# An antibody Fv against 2-amino-4-hydroxy-6-hydroxymethyldihydropteridine pyrophosphokinase

The target was 2-amino-4-hydroxy-6-hydroxymethyldihydropteridine pyrophosphokinase from the PVC group.

Target sequence: MVTAYIAFGSNLSDRNKNIQDAILLLKTHPKIKVIKTSSIIETEPEGGLKQGKFLNGAVKIETDLSARQLLQALQDVENKLGRERAVKNGPRTIDLDIIFYNDQTINEPDLIIPHPRWSQRSFVKDPIQEICE

Starting Fv, with heavy (HC) and light (LC) chains each numbered sequentially: VH: EVQLQESGPSLVKPSQTLSLTCSVTGDSISNGRWSWIRKFPGNKLEYMGYINSSGGTNYHPSLKSRISITRDTSKNQYYLQLNSVTTEDTATYYCASNRDGVWGAGTTVTVSS VL: DIVLTQSPATLSVTPGDSVSLSCRASQSILDQLHWYQQKSHESPRLLIKYASKRASGIPSRFSGSGSGTDFTLSINSVETEDFGMYFCQQGYQSPRTFGGGTKLEIK

Co-folded model of the target and the binder:
């Protein structure tokens, strides 16, 4: 079992429902155990695009999945909830990012852990700090 | 064992600034989240805000224009400032550790001319 | 703001009775509901965190249950030291909010 931290965000449709559905899908995955969920904060969108405000948070999990398998599982949740990728930083049903995977450093073209900008983003950093303790 | 104690004036005149100190022992305020909460006459509780481990703050939206929470890690103290008080700010003020759920004894502040 | 509605407002019981206190949230807060006890002339004391986890040092006669919008604090065999106020508090979304409280009093 590996401890991992996942950041989440939603700015489209029923944001609370998207987040709660995503957490439920993670809880029902046979190789993922949800340990703790942070409080939810509301933030302005990045990048200057005209779009709604985000709800953000983080979840602490334990998993038997490798980091690559975990990435795929998170992408499966995003797809099931109807992720839309029209523009970078555009509207999203749900976005799930691996921030930490145990104490490992992974630097592959489509999988970088710790996430490269996590400490620069208060909407990621604050929720992670809340559930790390 | 973490312990918190509030200190400050018990009487403040309207339009002045309410300033309170929370002294913490048994844990470092550099870790976790440290809160101010108040209890109005009639037993209504209001969560005013907190300061986190990096010094970042979160405030109740209705207080955001008047509230400031700061800290001095060398004294292991954190502070509440509430500007432009009115009689509606009369309450018992508590400091609290979010992680441990431990509250101070509370200090009653009356806002009256 | 997320409103927490506690019921009943007052519960009058005899020591030894078992009781349940209700907290209802105006929207789903997952399991991020915490219970506090406040006895006369004391500060609040954390009893239950995350709906069902007893805080350190809390007797096993206290238990919590629920998720989403409906939460319950149960006290098995009330003892004389249990009388006082009970508040629920949600940590799901800012601003954090408290319920109006339930007074547990001797019959």
């Amino acid at each position: 079992m590996v401890t991992a931290y996942i950041a989440f965000g939603s700015n489209l449709s029923d944001r609370n429902k998207n987040i709660q559905d995503a957490i439920l899908l993670l809880k029902t995955h046979p190789k993922i155990k949800v340990i703790k969920t942070s409080s939810i904060i509301e933030t302005e969108p990045e990048g200057g695009l005209k779009q709604g405000k985000f709800l953000n948070g983080a979840v602490k999990i334990e998993t038997d999945l490798s980091a690559r398998q975990l990435l795929q599982a998170l992408q499966d949740v995003e797809n099931k909830l109807g992720r839309e990728r029209a523009v970078k930083n555009g509207p999203r049903t749900i976005d799930l990012d691996i921030i930490f995977y145990n104490d490992q450093t992974i630097n592959e073209p489509d999988l970088i852990i710790p996430h490269p900008r996590w400490s620069q983003r208060s909407f990621v950093k604050d929720p992670i700090q809340e559930i790390c303790e | 064992e973490v312990q918190l104690q509030e200190s400050g004036p018990s009487l403040v005149k309207p339009s002045q600034t309410l300033s309170l100190t929370c002294s913490v022992t048994g844990d470092s305020i550099s870790n976790g989240r440290w809160s101010w909460i108040r209890k109005f006459p009639g037993n209504k509780l209001e969560y005013m805000g907190y300061i986190n481990s990096s010094g970042g703050t979160n405030y109740h939206p209705s207080l955001k224009s008047r509230i400031s929470i700061t800290r001095d890690t060398s004294k292991n103290q954190y502070y509440l400032q509430l500007n432009s008080v009115t009689t509606e700010d009369t309450a018992t003020y508590y400091c609290a550790s979010n992680r441990d759920g431990v509250w101070g004894a509370g200090t009653t502040v009356t806002v009256s001319s | 703001d997320i409103v927490l509605t506690q019921s009943p407002a007052t519960l009058s019981v005899t020591p030894g009775d078992s009781v349940s206190l209700s907290c209802r949230a105006s929207q789903s807060i997952l399991d991020q509901l915490h219970w506090y006890q406040q006895k006369s002339h004391e500060s609040p004391r954390l009893l239950i965190k995350y709906a069902s986890k007893r805080a350190s040092g809390i007797p096993s006669r206290f238990s919590g249950s629920g998720s989403g919008t409906d939460f319950t604090l149960s006290i098995n065999s009330v003892e004389t030291e249990d009388f006082g106020m009970y508040f629920c508090q949600q940590g799901y979304q800012s601003p954090r909010t408290f319920g109006g409280g339930t007074k547990l009093e001797i019959k």

All structures and binding outcomes described here were computational predictions, and none was measured.

## The light-chain loops near target Gln20

Candidate 1 combined LC Leu30Glu with LC Gln93Met and was predicted to destabilize the complex. In the starting design, LC Leu30 of CDR-L1 rested against target Gln20, while LC Gln93 of CDR-L3 grazed target Asn16, Ile40 and Leu55. The candidate could not be placed reliably on the target, so its contacts were unknown. Putting a charge where leucine had packed may have been costly, but the two mutations were not separated.

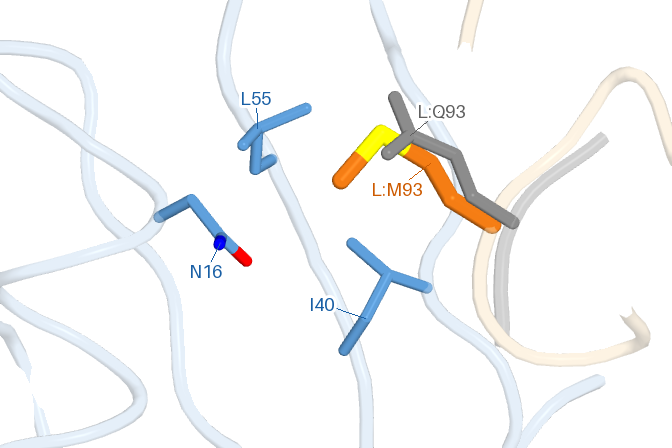
LC Gln93Met near target Asn16, Ile40 and Leu55, with the old side chain in gray, the new one in orange and target residues in blue. Only one of the repeated predictions is pictured each time, with dashes for its possible hydrogen bonds; a bond that most other predictions lack is treated as absent in the text.

Candidate 2, LC Ser28Tyr with LC Gln93Asn, was also predicted to be deleterious. LC Ser28 had hydrogen-bonded to target Gln20 through both backbone and side chain. Tyrosine carries its hydroxyl much farther from the backbone and may have been unable to reproduce that arrangement, although no dependable model of the complex emerged to show it. The starting design remained the incumbent.

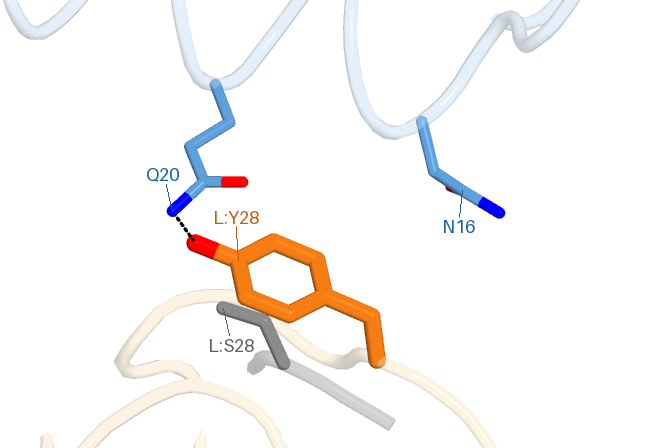
LC Ser28Tyr beside target Asn16 and Gln20.

## Target Asp126 and the Thr37 strand

Candidate 3 introduced HC Asn52Ser and LC Ser94Ala, and was predicted to stabilize the complex. In CDR-H2, HC Ser52 kept the hydrogen bond that asparagine had made to target Asp126, and nearby HC Ser54 gained a bond to the same residue. The shorter side chain may have let the loop gather its hydroxyls around the carboxylate. LC residue 94 only brushed target Ile40 before and after. The contacts thus pointed toward CDR-H2 without isolating its contribution. Both mutations were carried forward.

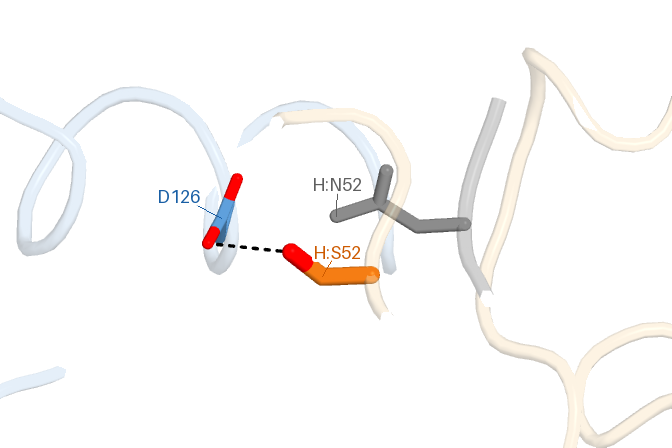
HC Asn52Ser beside target Asp126.

Candidate 4, carrying HC Asn31Ser and LC Gln32Lys, was predicted to be beneficial and became the incumbent. LC Gln32 had hydrogen-bonded to the backbone of target Thr37 and Ser38. Lysine concentrated on Thr37, bonding to its backbone and side chain and packing against it, as suits a long aliphatic chain tipped with a donor. HC Ser31 lightly touched target Glu133, where asparagine had made no lasting contact.

Elsewhere, the HC Gly32 backbone gained a hydrogen bond to target Glu133, LC Ala94 formed a main-chain bond with the backbone of target Ile40, and LC Tyr50 lost its packing against target Lys36. Either mutation could have supplied the net gain.

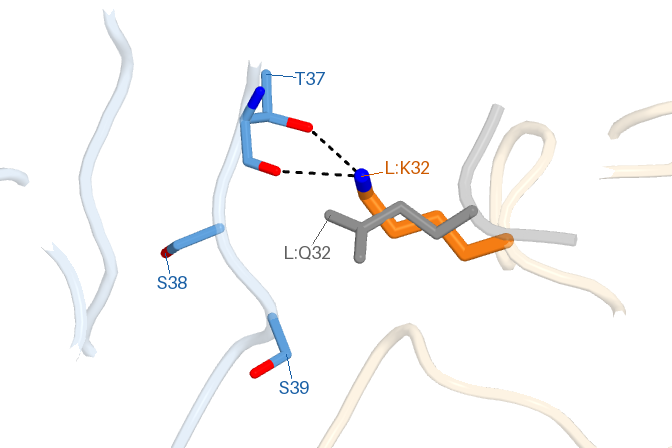
LC Gln32Lys with target Thr37, Ser38 and Ser39.

## CDR-H2 and the rim of the interface

Candidate 5 paired HC Gly56Thr with HC Asn58Lys and was predicted to destabilize the complex severely. In the incumbent, HC Gly56 made only glancing contact with target Asp126, as did HC Asn58 with target Ile41. No trustworthy binding geometry was found for the candidate, and those marginal contacts did not explain so large a loss. Changing two nearby residues together may have disturbed the shape of CDR-H2.

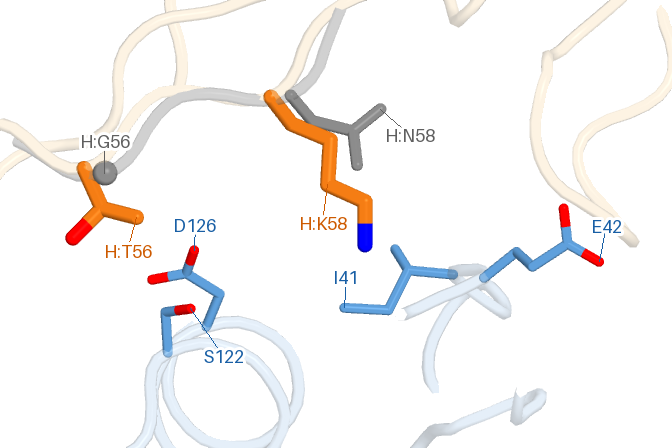
HC Asn58Lys and HC Gly56Thr, superimposed on the incumbent's pose, with target Ile41, Glu42, Ser122 and Asp126.

In candidate 6, HC Gly56Thr, HC Arg99Lys and LC Gln93Met were together predicted to be neutral. HC Thr56 now packed against target Ser122, HC Lys99 of CDR-H3 just reached target Glu133, and LC Met93 lay against target Ile40, as glutamine did in the incumbent. LC Gln27 gained a hydrogen bond to target Asn16, but HC Gly32 lost its bond to target Glu133 and HC Arg33 its packing against target Glu130. Gains and losses may have cancelled, and the incumbent stayed. Threonine at HC position 56 was evidently tolerable in this combination.

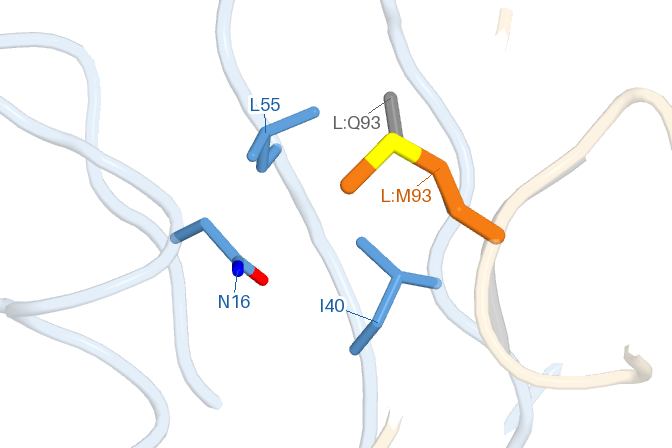
LC Gln93Met among target Asn16, Ile40 and Leu55.

Candidate 7, HC Gly56Phe with LC Ala94Gly, was predicted to be strongly deleterious. The Fv adopted a different pose, in which HC Phe56 lay among target Phe100, Trp118, Ile128, Gln129 and Cys132, and the backbone of LC residue 94 bonded to target Cys132 instead of Ile40. The aromatic ring may have favored this largely hydrophobic patch, or glycine may have loosened CDR-L3. Extensive packing around one residue did not make a better complex, and the candidate was dropped.

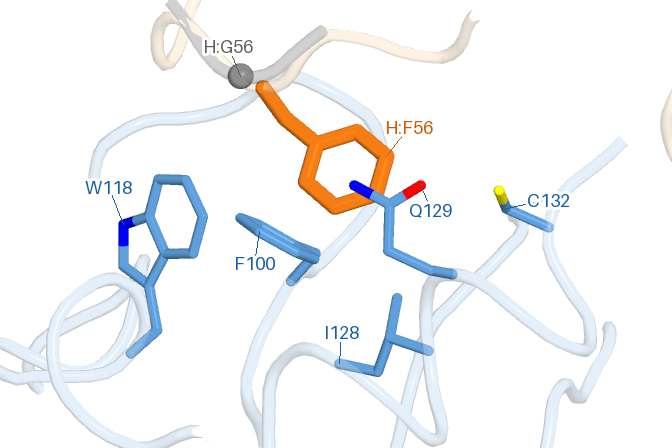
HC Gly56Phe, with the incumbent superimposed on the new pose, among target Phe100, Trp118, Ile128, Gln129 and Cys132.

Candidate 8 combined the reversion HC Ser31Asn with HC Ser54Gln and LC Ile29Phe, and a large destabilization was predicted. HC Ser54 had hydrogen-bonded to target Asp126, whereas HC Ser31 and LC Ile29 had only skimmed target Glu133 and Gln20, respectively. Every replacement added bulk, and one removed a hydroxyl facing the aspartate. Crowding or the loss of that bond was plausible, but the candidate's placement was too uncertain to tell.

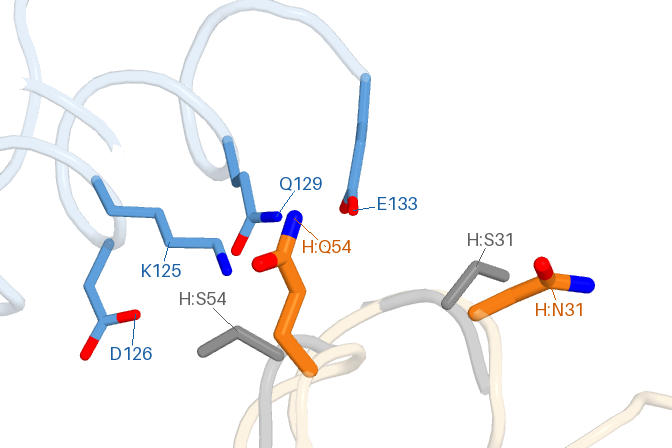
HC Ser54Gln and HC Ser31Asn, superimposed on the incumbent's pose, with target Lys125, Asp126, Gln129 and Glu133.

## The light chain and the target segment around Ile40

Candidate 9, LC Arg54Leu with LC Gln93Met, was predicted to leave stability essentially unchanged. LC position 54, in CDR-L2, made no persistent target contact with either side chain. LC Met93 extended the packing at its position from target Ile40 to Asn16 and Leu55, and LC Gln27 again bonded to target Asn16. Flexible, nonpolar methionine appeared to fit this surface, but the added contacts brought no clear advantage and candidate 4 remained the incumbent.

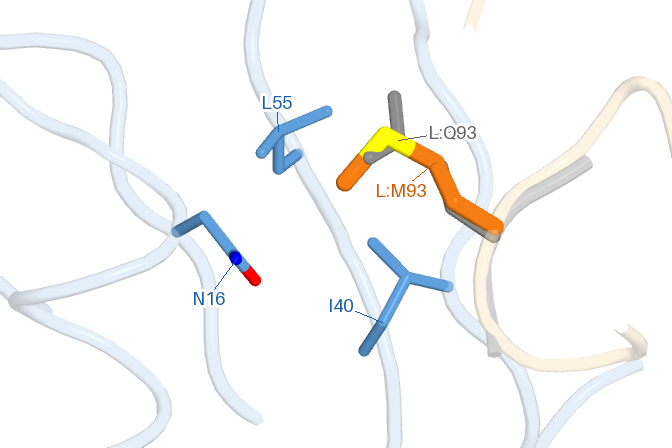
LC Gln93Met with target Asn16, Ile40 and Leu55.

Candidate 10 brought together HC Asn58Lys, LC Gln93Met and LC Pro95Leu, and was predicted to stabilize the complex greatly. Where asparagine had grazed target Ile41, the longer HC Lys58 reached the backbone of target Glu42 and hydrogen-bonded to it. LC Met93 maintained the packing against target Ile40, while LC Lys32 ceased to pack against target Thr37. LC residue 95 had no stable target contact before or after, although removing proline's ring constraint could have let CDR-L3 settle differently.

No single mutation could be credited. The lysine had appeared in a strongly deleterious candidate and the methionine in neutral and deleterious ones, which suggested a role for LC Leu95 or for the combination. All three entered the new incumbent.

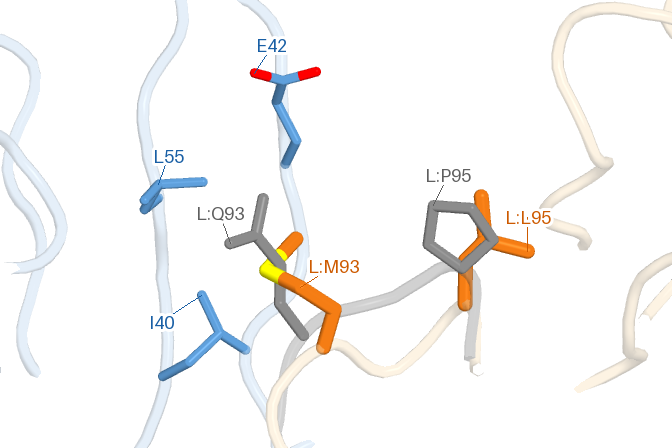
LC Gln93Met and LC Pro95Leu with target Ile40, Glu42 and Leu55.

## Where CDR-L3 and CDR-H2 met the target helices

Candidate 11, HC Ser52Thr with LC Tyr92Arg, was predicted to be highly deleterious. LC Tyr92 had hydrogen-bonded to target Asn16 and Gln20, packed against both and against Ile40, and paired its backbone with that of Ile40. Arginine preserved the Ile40 contacts and the bond to Asn16, but lost the Asn16 packing and the Gln20 contacts. The LC Ser28 backbone also lost its bond to target Gln20. Since HC Thr52 kept the bond to target Asp126 and added packing there, loss of the tyrosine seemed the likelier cause.

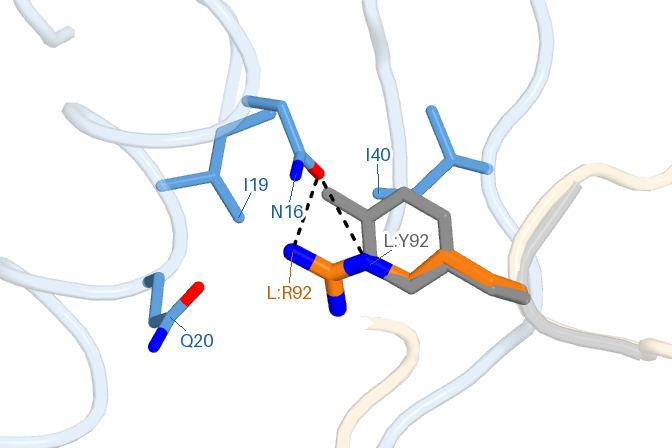
LC Tyr92Arg with target Asn16, Ile19, Gln20 and Ile40.

For candidate 12, HC Ser53Asn with LC Tyr92Gln, the prediction was again a marked destabilization. LC Gln92 retained the hydrogen bond to target Asn16 and the backbone pairing with target Ile40, but lost the bond to target Gln20 and all of the tyrosine's packing. HC Asn53 leaned against target Gln129 in place of serine's hydrogen bond. Both mutations may have contributed, but glutamine, like arginine, appeared to be a poor substitute for a broad ring with a polar tip.

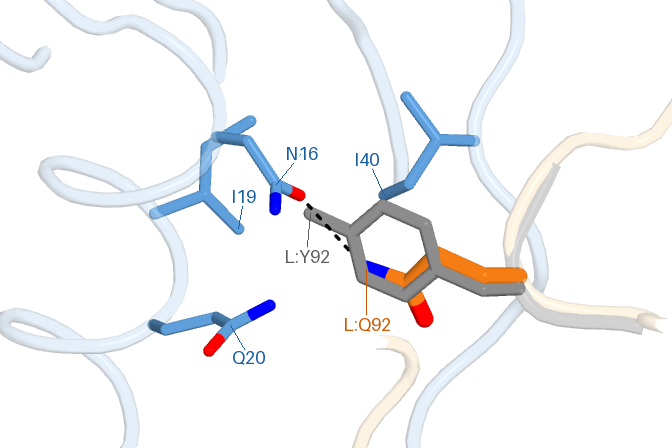
LC Tyr92Gln with target Asn16, Ile19, Gln20 and Ile40.

Candidate 13 carried HC Ser53Ala and HC Gly101Asn and was predicted to be neutral. HC Ala53 exchanged the hydrogen bond to target Gln129 for packing, and the HC Ser54 backbone gained a bond to target Asp126. HC position 101, in CDR-H3, made no sustained target contact in either form. The hydroxyl of HC Ser53 therefore seemed dispensable, perhaps because the new contacts compensated. The incumbent was retained.

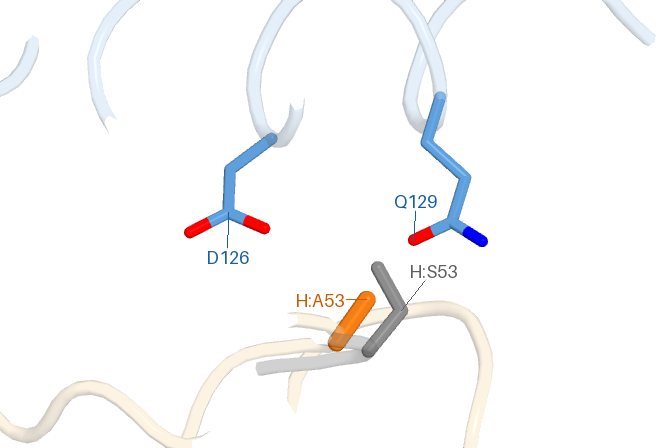
HC Ser53Ala beside target Asp126 and Gln129.

## Around target Ile40, Ile41 and Asp126

Candidate 14, HC Ser53Asn with LC Met93Thr, was predicted to destabilize the complex. This time HC Asn53 both bonded to and packed against target Gln129, and HC Ser31 gained a hydrogen bond to target Glu133. LC Thr93, however, only brushed target Ser39 and Ile40, where methionine had packed against the isoleucine. The short, branched threonine probably gave up more in packing than the heavy chain gained.

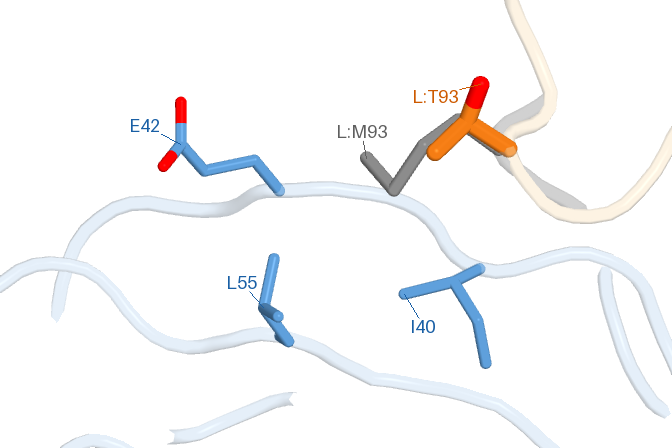
LC Met93Thr with target Ile40, Glu42 and Leu55.

Candidate 15 combined HC Lys58Tyr with LC Gly91Ala, with a predicted neutral effect. HC Tyr58 gave up the bond to the target Glu42 backbone, but packed against target Ile41 and hydrogen-bonded to target Asp126. LC residue 91 remained in faint contact with target Ser39. Two different far-reaching side chains thus seemed able to serve at HC position 58, and the incumbent stood.

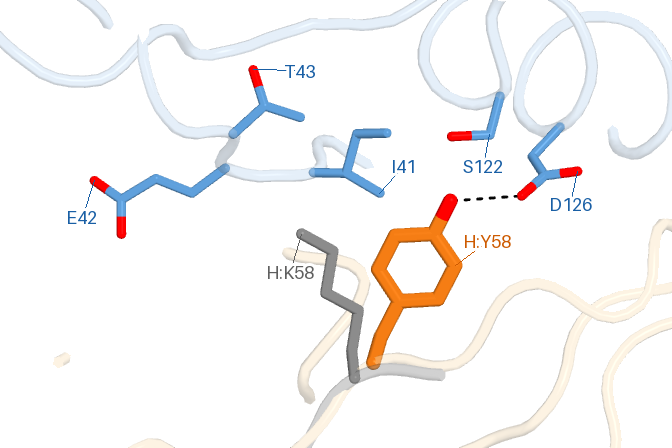
HC Lys58Tyr with target Ile41, Glu42, Thr43, Ser122 and Asp126.

Candidate 16, comprising HC Ser52Gln, LC Tyr92Glu and LC Ala94Leu, was predicted to be severely deleterious. In the incumbent, HC Ser52 bonded to target Asp126, LC Tyr92 spanned target Asn16, Gln20 and Ile40, and LC Ala94 paired with the backbone of that isoleucine. The candidate yielded no credible bound arrangement. Removing the ring while enlarging two small residues may have disrupted both sides of the interface at once.

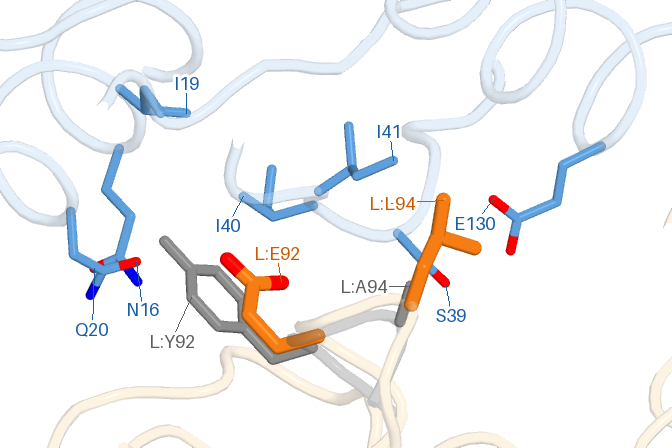
LC Tyr92Glu and LC Ala94Leu with target Asn16, Ile19, Gln20, Ser39, Ile40, Ile41 and Glu130.

## The interface as a whole

Candidate 10 was the best design overall and was predicted to form a far more stable complex than the starting Fv. It carried HC Asn31Ser, Asn52Ser and Asn58Lys, together with LC Gln32Lys, Gln93Met, Ser94Ala and Pro95Leu.

Final sequence: VH: EVQLQESGPSLVKPSQTLSLTCSVTGDSISSGRWSWIRKFPGNKLEYMGYISSSGGTKYHPSLKSRISITRDTSKNQYYLQLNSVTTEDTATYYCASNRDGVWGAGTTVTVSS VL: DIVLTQSPATLSVTPGDSVSLSCRASQSILDKLHWYQQKSHESPRLLIKYASKRASGIPSRFSGSGSGTDFTLSINSVETEDFGMYFCQQGYMALRTFGGGTKLEIK

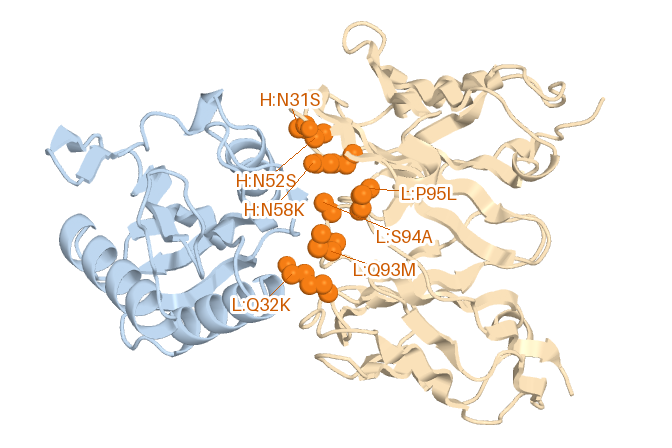
The whole final complex, with the target in pale blue, the binder in pale orange and side chains that differ from the start as orange spheres.

Because mutations always came in groups, the preferences at individual positions remained inferences. On the light chain, the predictions favored LC Tyr92 as an aromatic, hydrogen-bonding bridge across target Asn16, Gln20 and Ile40. Beside it they favored a side chain long enough to pack against target Ile40 at LC 93, such as methionine, and a small LC Ala94 with its backbone bonded to the same residue. LC Ser28 and LC Leu30 supplied polar and nonpolar contacts to target Gln20, LC Lys32 offered a long donor to target Thr37, and LC Leu95 may have helped indirectly.

On the heavy chain, the predictions favored small hydroxyl side chains at HC 52 and 54 facing target Asp126, with HC Arg33, which was never varied, forming a salt bridge to target Glu130. HC 53 accepted serine or alanine against target Gln129, and HC 58 accepted lysine or tyrosine in the final background.

The predictions disfavored combinations that replaced LC Tyr92 with a nonaromatic polar or charged residue, shortened LC 93, put a charge at LC 30, or added large rings at LC 28, LC 29 or HC 56. They also weighed against combinations with glutamine at HC 52 or 54, and against pairing HC Thr56 with HC Lys58.